A tryptophan on a short helix was the landmark of this site on Immunity protein 50 from Paenibacillaceae, and the starting nanobody surrounded it with nonpolar side chains. All structures and binding effects here came from computation, and none was measured at the bench.

Target: MNITIEDNQLVYIYLKNQEKYIYFTGTKSSVKCYFQLDDDNNWVGIRIAKEYSYGGAPLLPEVGQIDYINFEGTVQEDEHNILITFDTYSKVCRELEQDCNLDLIPEGIYGIEIILWLANVDWKKEKIQKYIIVDI

Starting nanobody: QVQLVETGGGLVQAGGSLRLSCAASGNIDGIYVMGWFRQAPGKQRELVAAISSSGTTKYADSVKGRFTISRDNTKGSVYLQMNSLKPEDTAVYYCAALRSLGFGKYYIYWGRGTQVTVSS

Predicted starting complex, target first:
Amino acid sequence: MNITIEDNQLVYIYLKNQEKYIYFTGTKSSVKCYFQLDDDNNWVGIRIAKEYSYGGAPLLPEVGQIDYINFEGTVQEDEHNILITFDTYSKVCRELEQDCNLDLIPEGIYGIEIILWLANVDWKKEKIQKYIIVDI
Amino acid sequence: QVQLVETGGGLVQAGGSLRLSCAASGNIDGIYVMGWFRQAPGKQRELVAAISSSGTTKYADSVKGRFTISRDNTKGSVYLQMNSLKPEDTAVYYCAALRSLGFGKYYIYWGRGTQVTVSS
């Protein structure tokens, strides 16, 4: 899983290998997400709240497979949440709500977009940067 | 392809109020976040407030409780209600709109700005 930050404006979490998936099927805007933090306020995961239409149809697709060789986290998905953890050993101590966009492909969710104008964490704190692999 | 036009700036005494308006024209599909930035002479441009397409808001600490951002989806406009103004709020205020292009790409449209001057 690659996480990028561009010009201190946008954080992007790639869930799929970007070289394999070029067929964009849509975006879900303003999805309710939650930064998951440990007891030292390190960013250790993200939870995506699933939403349903009034008729009960899901508004989000299944997340699909995480397609990165160095991903050491987990993906858990049920009818209420998609939970992505960045490792298997960190403990989630609290959450912060974050408005996010999701990019969609036929295989599921390609990526999670966070606009830093809306960020509920200080992206200049070093505790978040341990998961940033590429700074563009 | 998107133009942003600010109105409502001016001169006001400390403790007063102003309401800034920003009208977006053109193809506004895909505009995810709109916001207000400000820049005082000799300082960097800073975020004042932002609002998502679903109405989620964020404020700079220096303006919390005094400023309110809002959005009128029927007009395609964004507003900044500025109350309890201080001389330190004196700046050029810019409307900004961020369009998500997908796959980690984006574009930012900027207005020309409107002057706000708060006299003591």

Numbering runs sequentially along each chain, with no antibody scheme. That tryptophan, the target's Trp117, met the binder's Val33, Phe37, Leu47, Ala50, Ala96, Leu98 and Ile108. Below, swapped residues are always the binder's, and the partners they touch are the target's. The baseline is the best design so far.

## Variant 1

Tyr32Ala, Gly35His, Ser54Ile and Tyr106Met came together. Tyr32 in CDR1 had hydrogen-bonded to Asp99 and lain against Asn101 and Ile115, while framework Gly35 grazed Trp117. Ser54 in CDR2 had bonded to Ser30 and Asp99, and Tyr106 in CDR3 had rested on Glu6, Gln9 and Leu10.

Predicted affinity sank far below the baseline. No reliable pose emerged, so crowding by histidine beside Trp117 was only one possible cause.

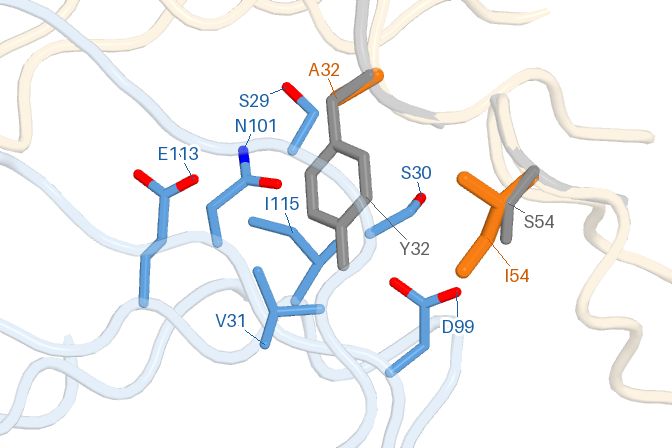
Tyr32Ala and Ser54Ile overlaid on the earlier pose near the target's Ser30 and Asp99, with old side chains gray, new ones orange and target residues blue. Here and below, any dashes link polar atoms that lie close in one sampled model; the text goes by what most predictions agree on, which may be fewer bonds.

## Variant 2

Ala96Trp, Gly102Tyr, Lys105His and Tyr106Trp all fell in CDR3. Ala96 had touched Trp117, Gly102 and Lys105 had brushed Asp103 and Glu113 respectively, and Tyr106 had covered Glu6, Gln9 and Leu10.

Judged against the baseline, the modelled hold was much looser. The binding geometry was uncertain, though three enlarged side chains may have overfilled the interface.

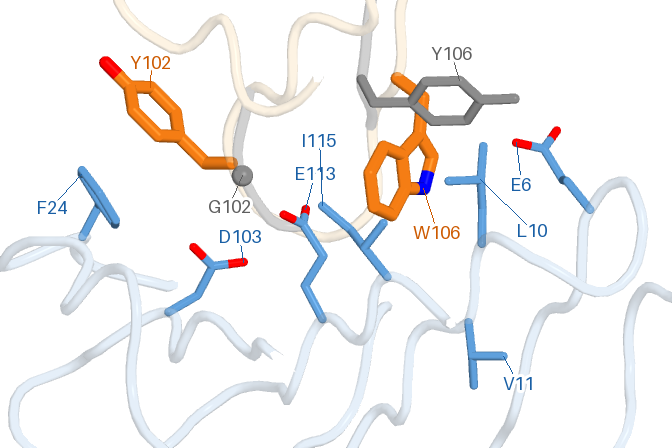
Tyr106Trp and Gly102Tyr with the target's Glu6, Leu10, Phe24 and Asp103.

## Variant 3

This one combined Ser52Glu, Lys105Ser and Tyr106Leu. Ser52 in CDR2 had bonded to Asp99 and touched Leu118. Lys105 had skimmed Glu113, and Tyr106 had sat on the patch around Leu10.

The binder was predicted to bind far less readily, with no dependable pose. Glutamate beside the target's Asp99 could bring repulsion, but that swap was not tested alone.

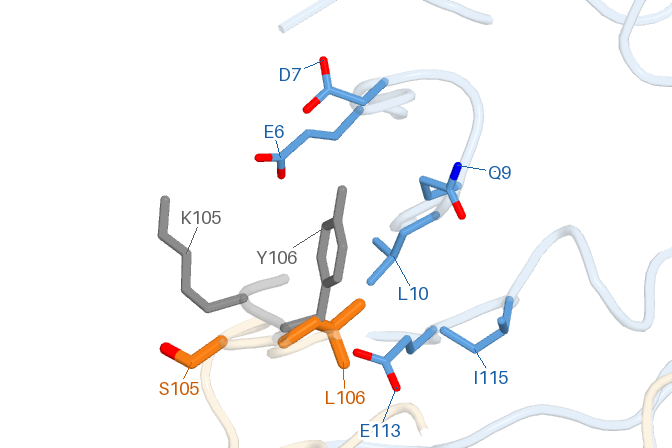
Tyr106Leu and Lys105Ser overlaid on the earlier pose, near the target's Glu6, Leu10 and Glu113.

## Variant 4

Tyr32Leu was paired with Lys58Ile. Tyr32 had contacted Asp99, Asn101 and Ile115, while Lys58 in CDR2 had leaned on Leu118 and bonded to the Ala119 backbone.

Relative to the baseline, the pair made a much poorer predicted binder. Its placement was unresolved. Neither new side chain could hydrogen-bond, which may have mattered.

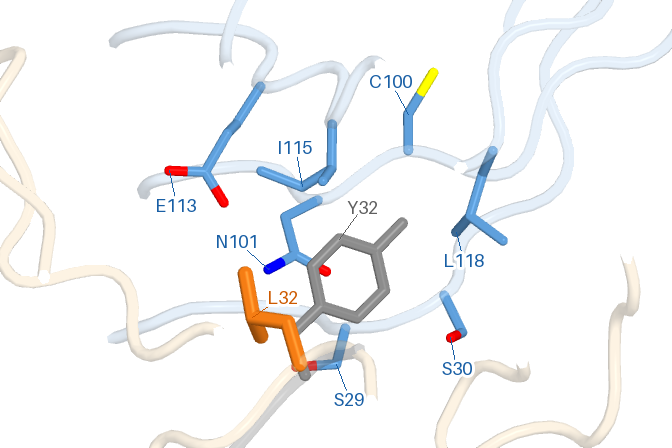
Tyr32Leu overlaid on the earlier pose, beside the target's Asn101, Ile115 and Leu118.

## Variant 5

Next came Ser53Arg, Lys58Asn and Phe103Leu. Ser53 in CDR2 had hardly reached Ser30, and Lys58 had held Leu118 and the Ala119 backbone. Phe103 in CDR3 had nestled against Phe24 and Tyr110, its backbone bonded to Asp103.

The variant was expected to gain affinity and became the baseline. Asn58 bonded to the backbones of both Trp117 and Ala119, Leu103 kept the old contacts, and Arg53 found no lasting partner. The asparagine's fit to exposed backbone was a plausible, unisolated explanation.

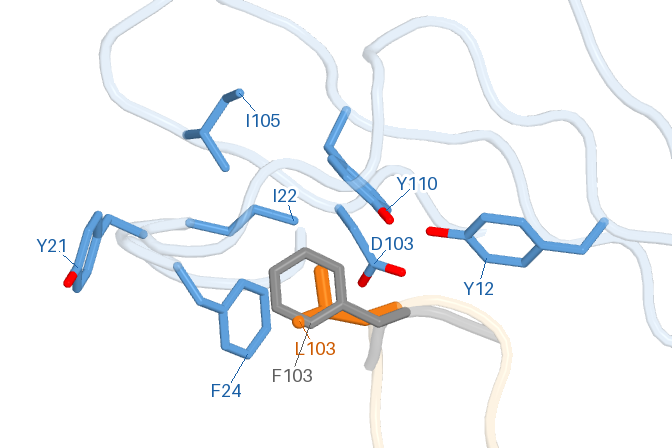
Phe103Leu with the target's Phe24, Asp103 and Tyr110.

## Variant 6

Tyr32Asn and Leu103Gly shrank two side chains. In this baseline, Tyr32 had bonded to Asp99 and touched Ser29, Ser30, Asn101, Ile115 and Leu118. Leu103 had lain against Phe24 and Tyr110.

Once both were introduced, the computed interaction strengthened, and both were carried forward. Asn32 only grazed Asn101 and Ile115, while Gly103 kept the backbone bond to Asp103 and added one to Tyr14. Glycine may have let the loop settle closer, offsetting the lost packing.

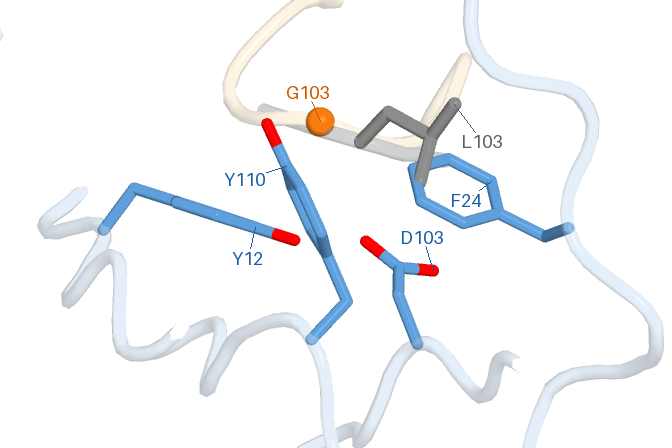
Leu103Gly with the target's Tyr12, Phe24, Asp103 and Tyr110.

## Variant 7

Ser54Gly accompanied Leu98Arg. Ser54 had bonded to Ser30, and Leu98 in CDR3 had pressed against Ile115 and Trp117.

Predicted affinity stayed about level, so the baseline stood. Arg98 preserved that packing and formed a salt bridge with Glu113, and the binder's Ser52 regained its bond to Asp99. Gly54 barely reached Ser30 and the binder's Ile108 left Gln9, so gains and losses perhaps cancelled.

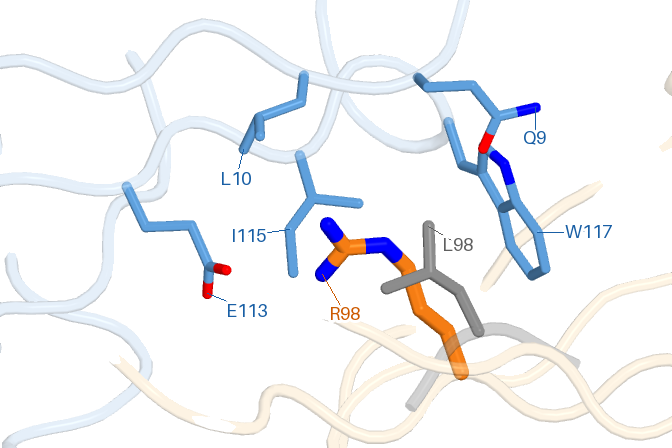
Leu98Arg with the target's Glu113, Ile115 and Trp117.

## Variant 8

Here Ser54Gly went with Ile108Asp. Ser54 had bonded to Ser30, and Ile108 in CDR3 had touched Gln9 and Trp117.

The modelled grip was far looser than the baseline's. The pose shifted and neither new residue held the target. The binder's Asn58 also lost Ala119, and its Tyr106 lost Gln9. Trading nonpolar cover for a charge beside Trp117 was probably costly in this setting.

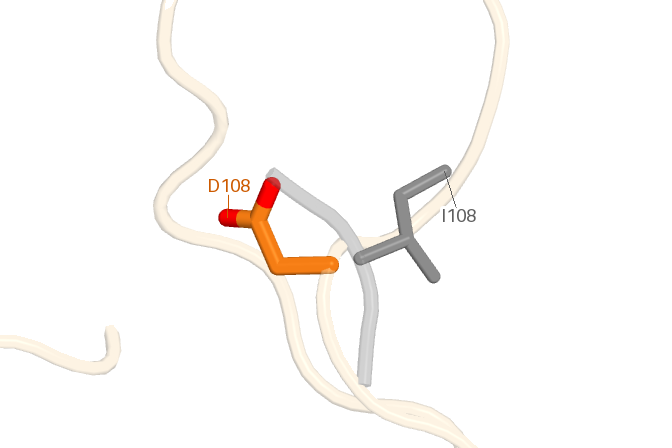
Ile108Asp with the old binder laid onto the new pose and no target residue near enough to draw.

## Variant 9

Leu98Arg and Ile108Asp replaced two neighbors of Trp117, which had also touched Ile115 and Gln9 respectively.

Binding was predicted to occur much less readily, and no trustworthy pose appeared. Since Arg98 had been tolerated earlier, suspicion fell on the aspartate or the pairing.

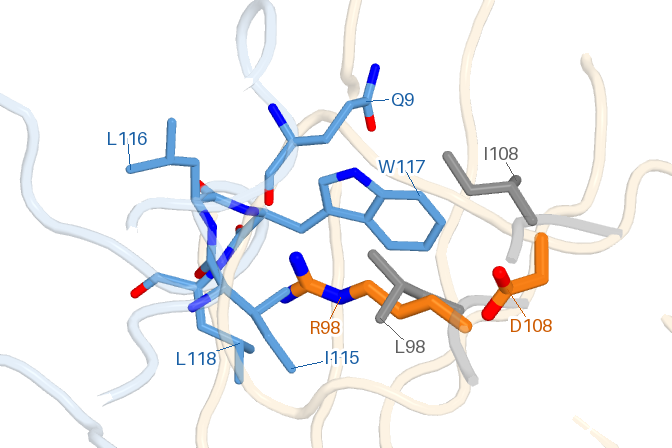
Leu98Arg and Ile108Asp overlaid on the earlier pose, near the target's Gln9, Ile115 and Trp117.

## Variant 10

Ser54Gly and Leu98Arg returned with Lys105Leu. The old residues had, in order, bonded to Ser30, rested on Ile115 and Trp117, and brushed Glu113.

The result was a roughly equivalent predicted binder, leaving the baseline unchanged. Arg98 kept the packing without a salt bridge, and Leu105 still only brushed Glu113. The resemblance to variant 7 suggested that neither the bridge nor the lysine mattered much.

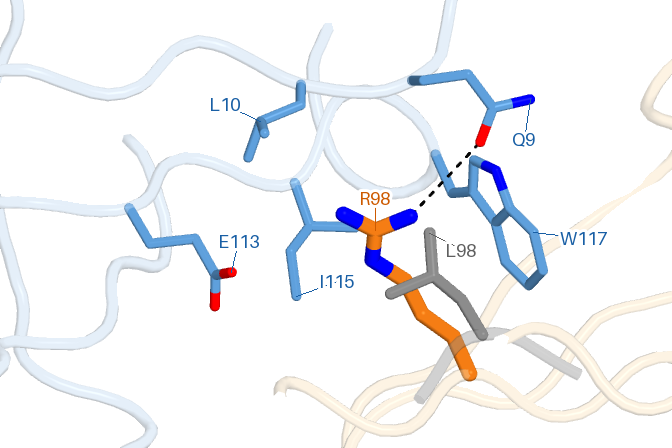
Leu98Arg with the target's Gln9, Glu113, Ile115 and Trp117.

## Variant 11

Leu98Arg, Arg99Glu and Ile108Asp all altered CDR3. Leu98 and Ile108 had flanked Trp117, while the binder's Arg99 had no steady partner.

A large loss of affinity was expected. In a shifted pose, Arg98 reached Glu113 but left Ile115 and Trp117, and neither new acid engaged the target. A salt bridge apparently could not replace that packing.

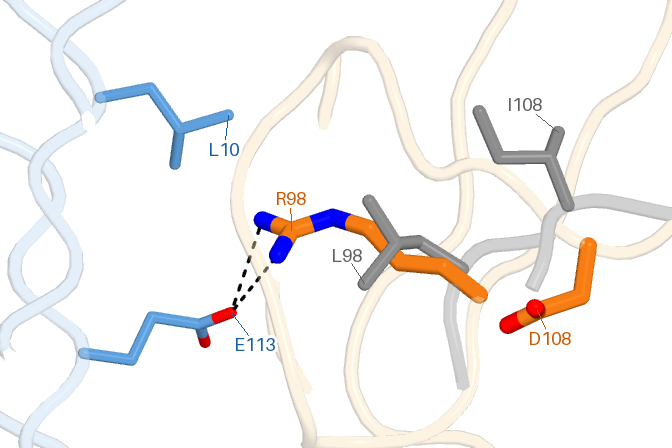
Leu98Arg and Ile108Asp near the target's Leu10 and Glu113, with the old binder laid onto the new pose.

## Variant 12

The swaps were Asn32Tyr, Ser54Arg and Tyr106Gly. Asn32 had skimmed Asn101 and Ile115, Ser54 had bonded to Ser30, and Tyr106 had covered Glu6, Gln9 and Leu10.

With these in place, the computed interaction weakened sharply. Tyr32 packed against Asp99, Asn101 and Ile115 again, but Arg54 approached the target's Lys32 and Gly106 scarcely touched Leu10. Charge repulsion and the missing ring were both plausible costs.

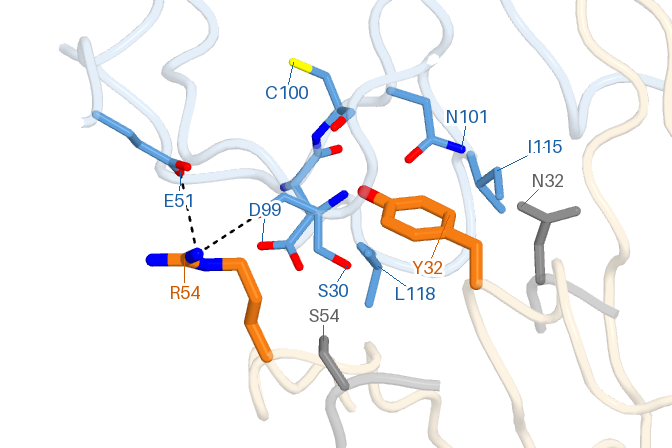
Asn32Tyr and Ser54Arg with the target's Ser30, Asp99, Asn101 and Ile115.

## Variant 13

Ser54Gly, Leu98Arg, Tyr107Lys and Ile108Asp were combined. Ser54 had bonded to Ser30, Leu98 and Ile108 had bordered Trp117, and Tyr107 in CDR3 had made no lasting contact.

Predicted affinity rose, making this the baseline. Arg98 bonded to both the side chain and backbone of Gln9 while lying against Ile115 and Trp117. Asp108 stayed on Trp117, and the backbones of Gly54 and the binder's Gly103 bonded to Ser30 and Tyr12 respectively.

Lys107 had no steady target partner, so contacts did not explain why Asp108 was tolerated here. The combination may have reshaped CDR3 or balanced its charge.

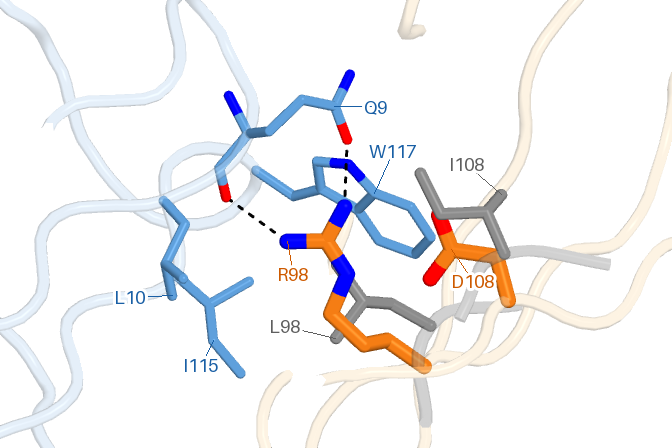
Leu98Arg and Ile108Asp with the target's Gln9, Ile115 and Trp117.

## Variant 14

Ile51Met came with Arg98Val. Ile51 in CDR2 had grazed Leu118, while Arg98 had bonded to Gln9 and touched Ile115 and Trp117.

Against the baseline, the modelled hold was much looser. Met51 changed little, and Val98 kept Ile115 and Trp117 but lost Gln9. The binder's Gly103, Tyr106 and Asp108 also lost interactions, suggesting that arginine had braced this version of CDR3.

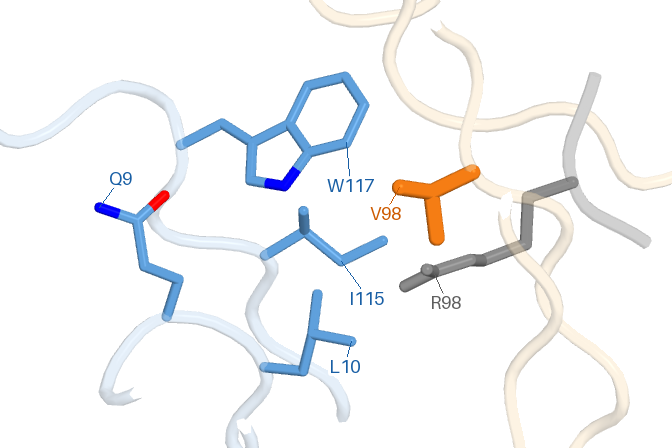
Arg98Val with the target's Gln9, Ile115 and Trp117.

## Variant 15

This variant carried Gly54Asp, Ser100Lys and Gly104Val. The Gly54 backbone had bonded to Ser30. In CDR3, Ser100 had bonded to Glu113, and Gly104 had lightly touched Leu10, Tyr12 and Tyr14.

The binder was predicted to engage far less readily, with no settled pose. All three swaps added bulk, possibly where there was little room.

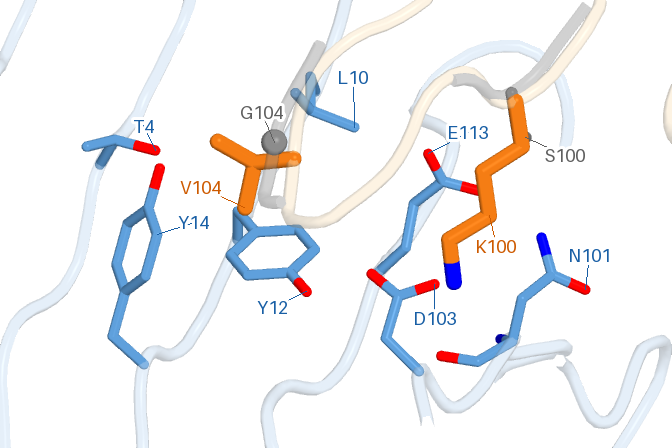
Gly104Val and Ser100Lys overlaid on the earlier pose, near the target's Leu10, Tyr12, Tyr14 and Glu113.

## What the predictions favor

Variant 13 was the overall best, with a confidently modelled interface and far better predicted binding than the start. It carried Tyr32Asn, Ser53Arg, Ser54Gly, Lys58Asn, Leu98Arg, Phe103Gly, Tyr107Lys and Ile108Asp.

Final nanobody: QVQLVETGGGLVQAGGSLRLSCAASGNIDGINVMGWFRQAPGKQRELVAAISRGGTTNYADSVKGRFTISRDNTKGSVYLQMNSLKPEDTAVYYCAARRSLGGGKYKDYWGRGTQVTVSS

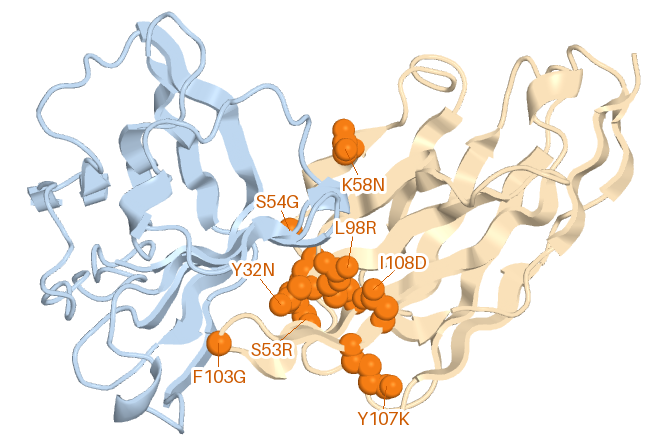
The final complex, with the target pale blue, the binder pale orange and side chains changed from the start as orange spheres.

The predictions favored nonpolar cover for the target's Trp117 from the binder's Val33, Phe37, Leu47, Ala50 and Ala96. At binder position 98, arginine supplied both packing and hydrogen bonds to the target's Gln9.

Around that core, they favored small polar binder residues: Ser52 and Thr56 for the target's Asp99, Asn58 for its Trp117 and Ala119 backbone, and Ser100 for its Glu113. The binder's Gly54 and Gly103 bonded through their backbones, and its Tyr106 covered the target's Glu6 and Leu10.

The changes to avoid, though seen only in combinations, were replacing Tyr106, adding bulk at binder positions 35, 52, 54, 96, 100, 102 or 104, and introducing Asp108 without its companions Gly54, Arg98 and Lys107.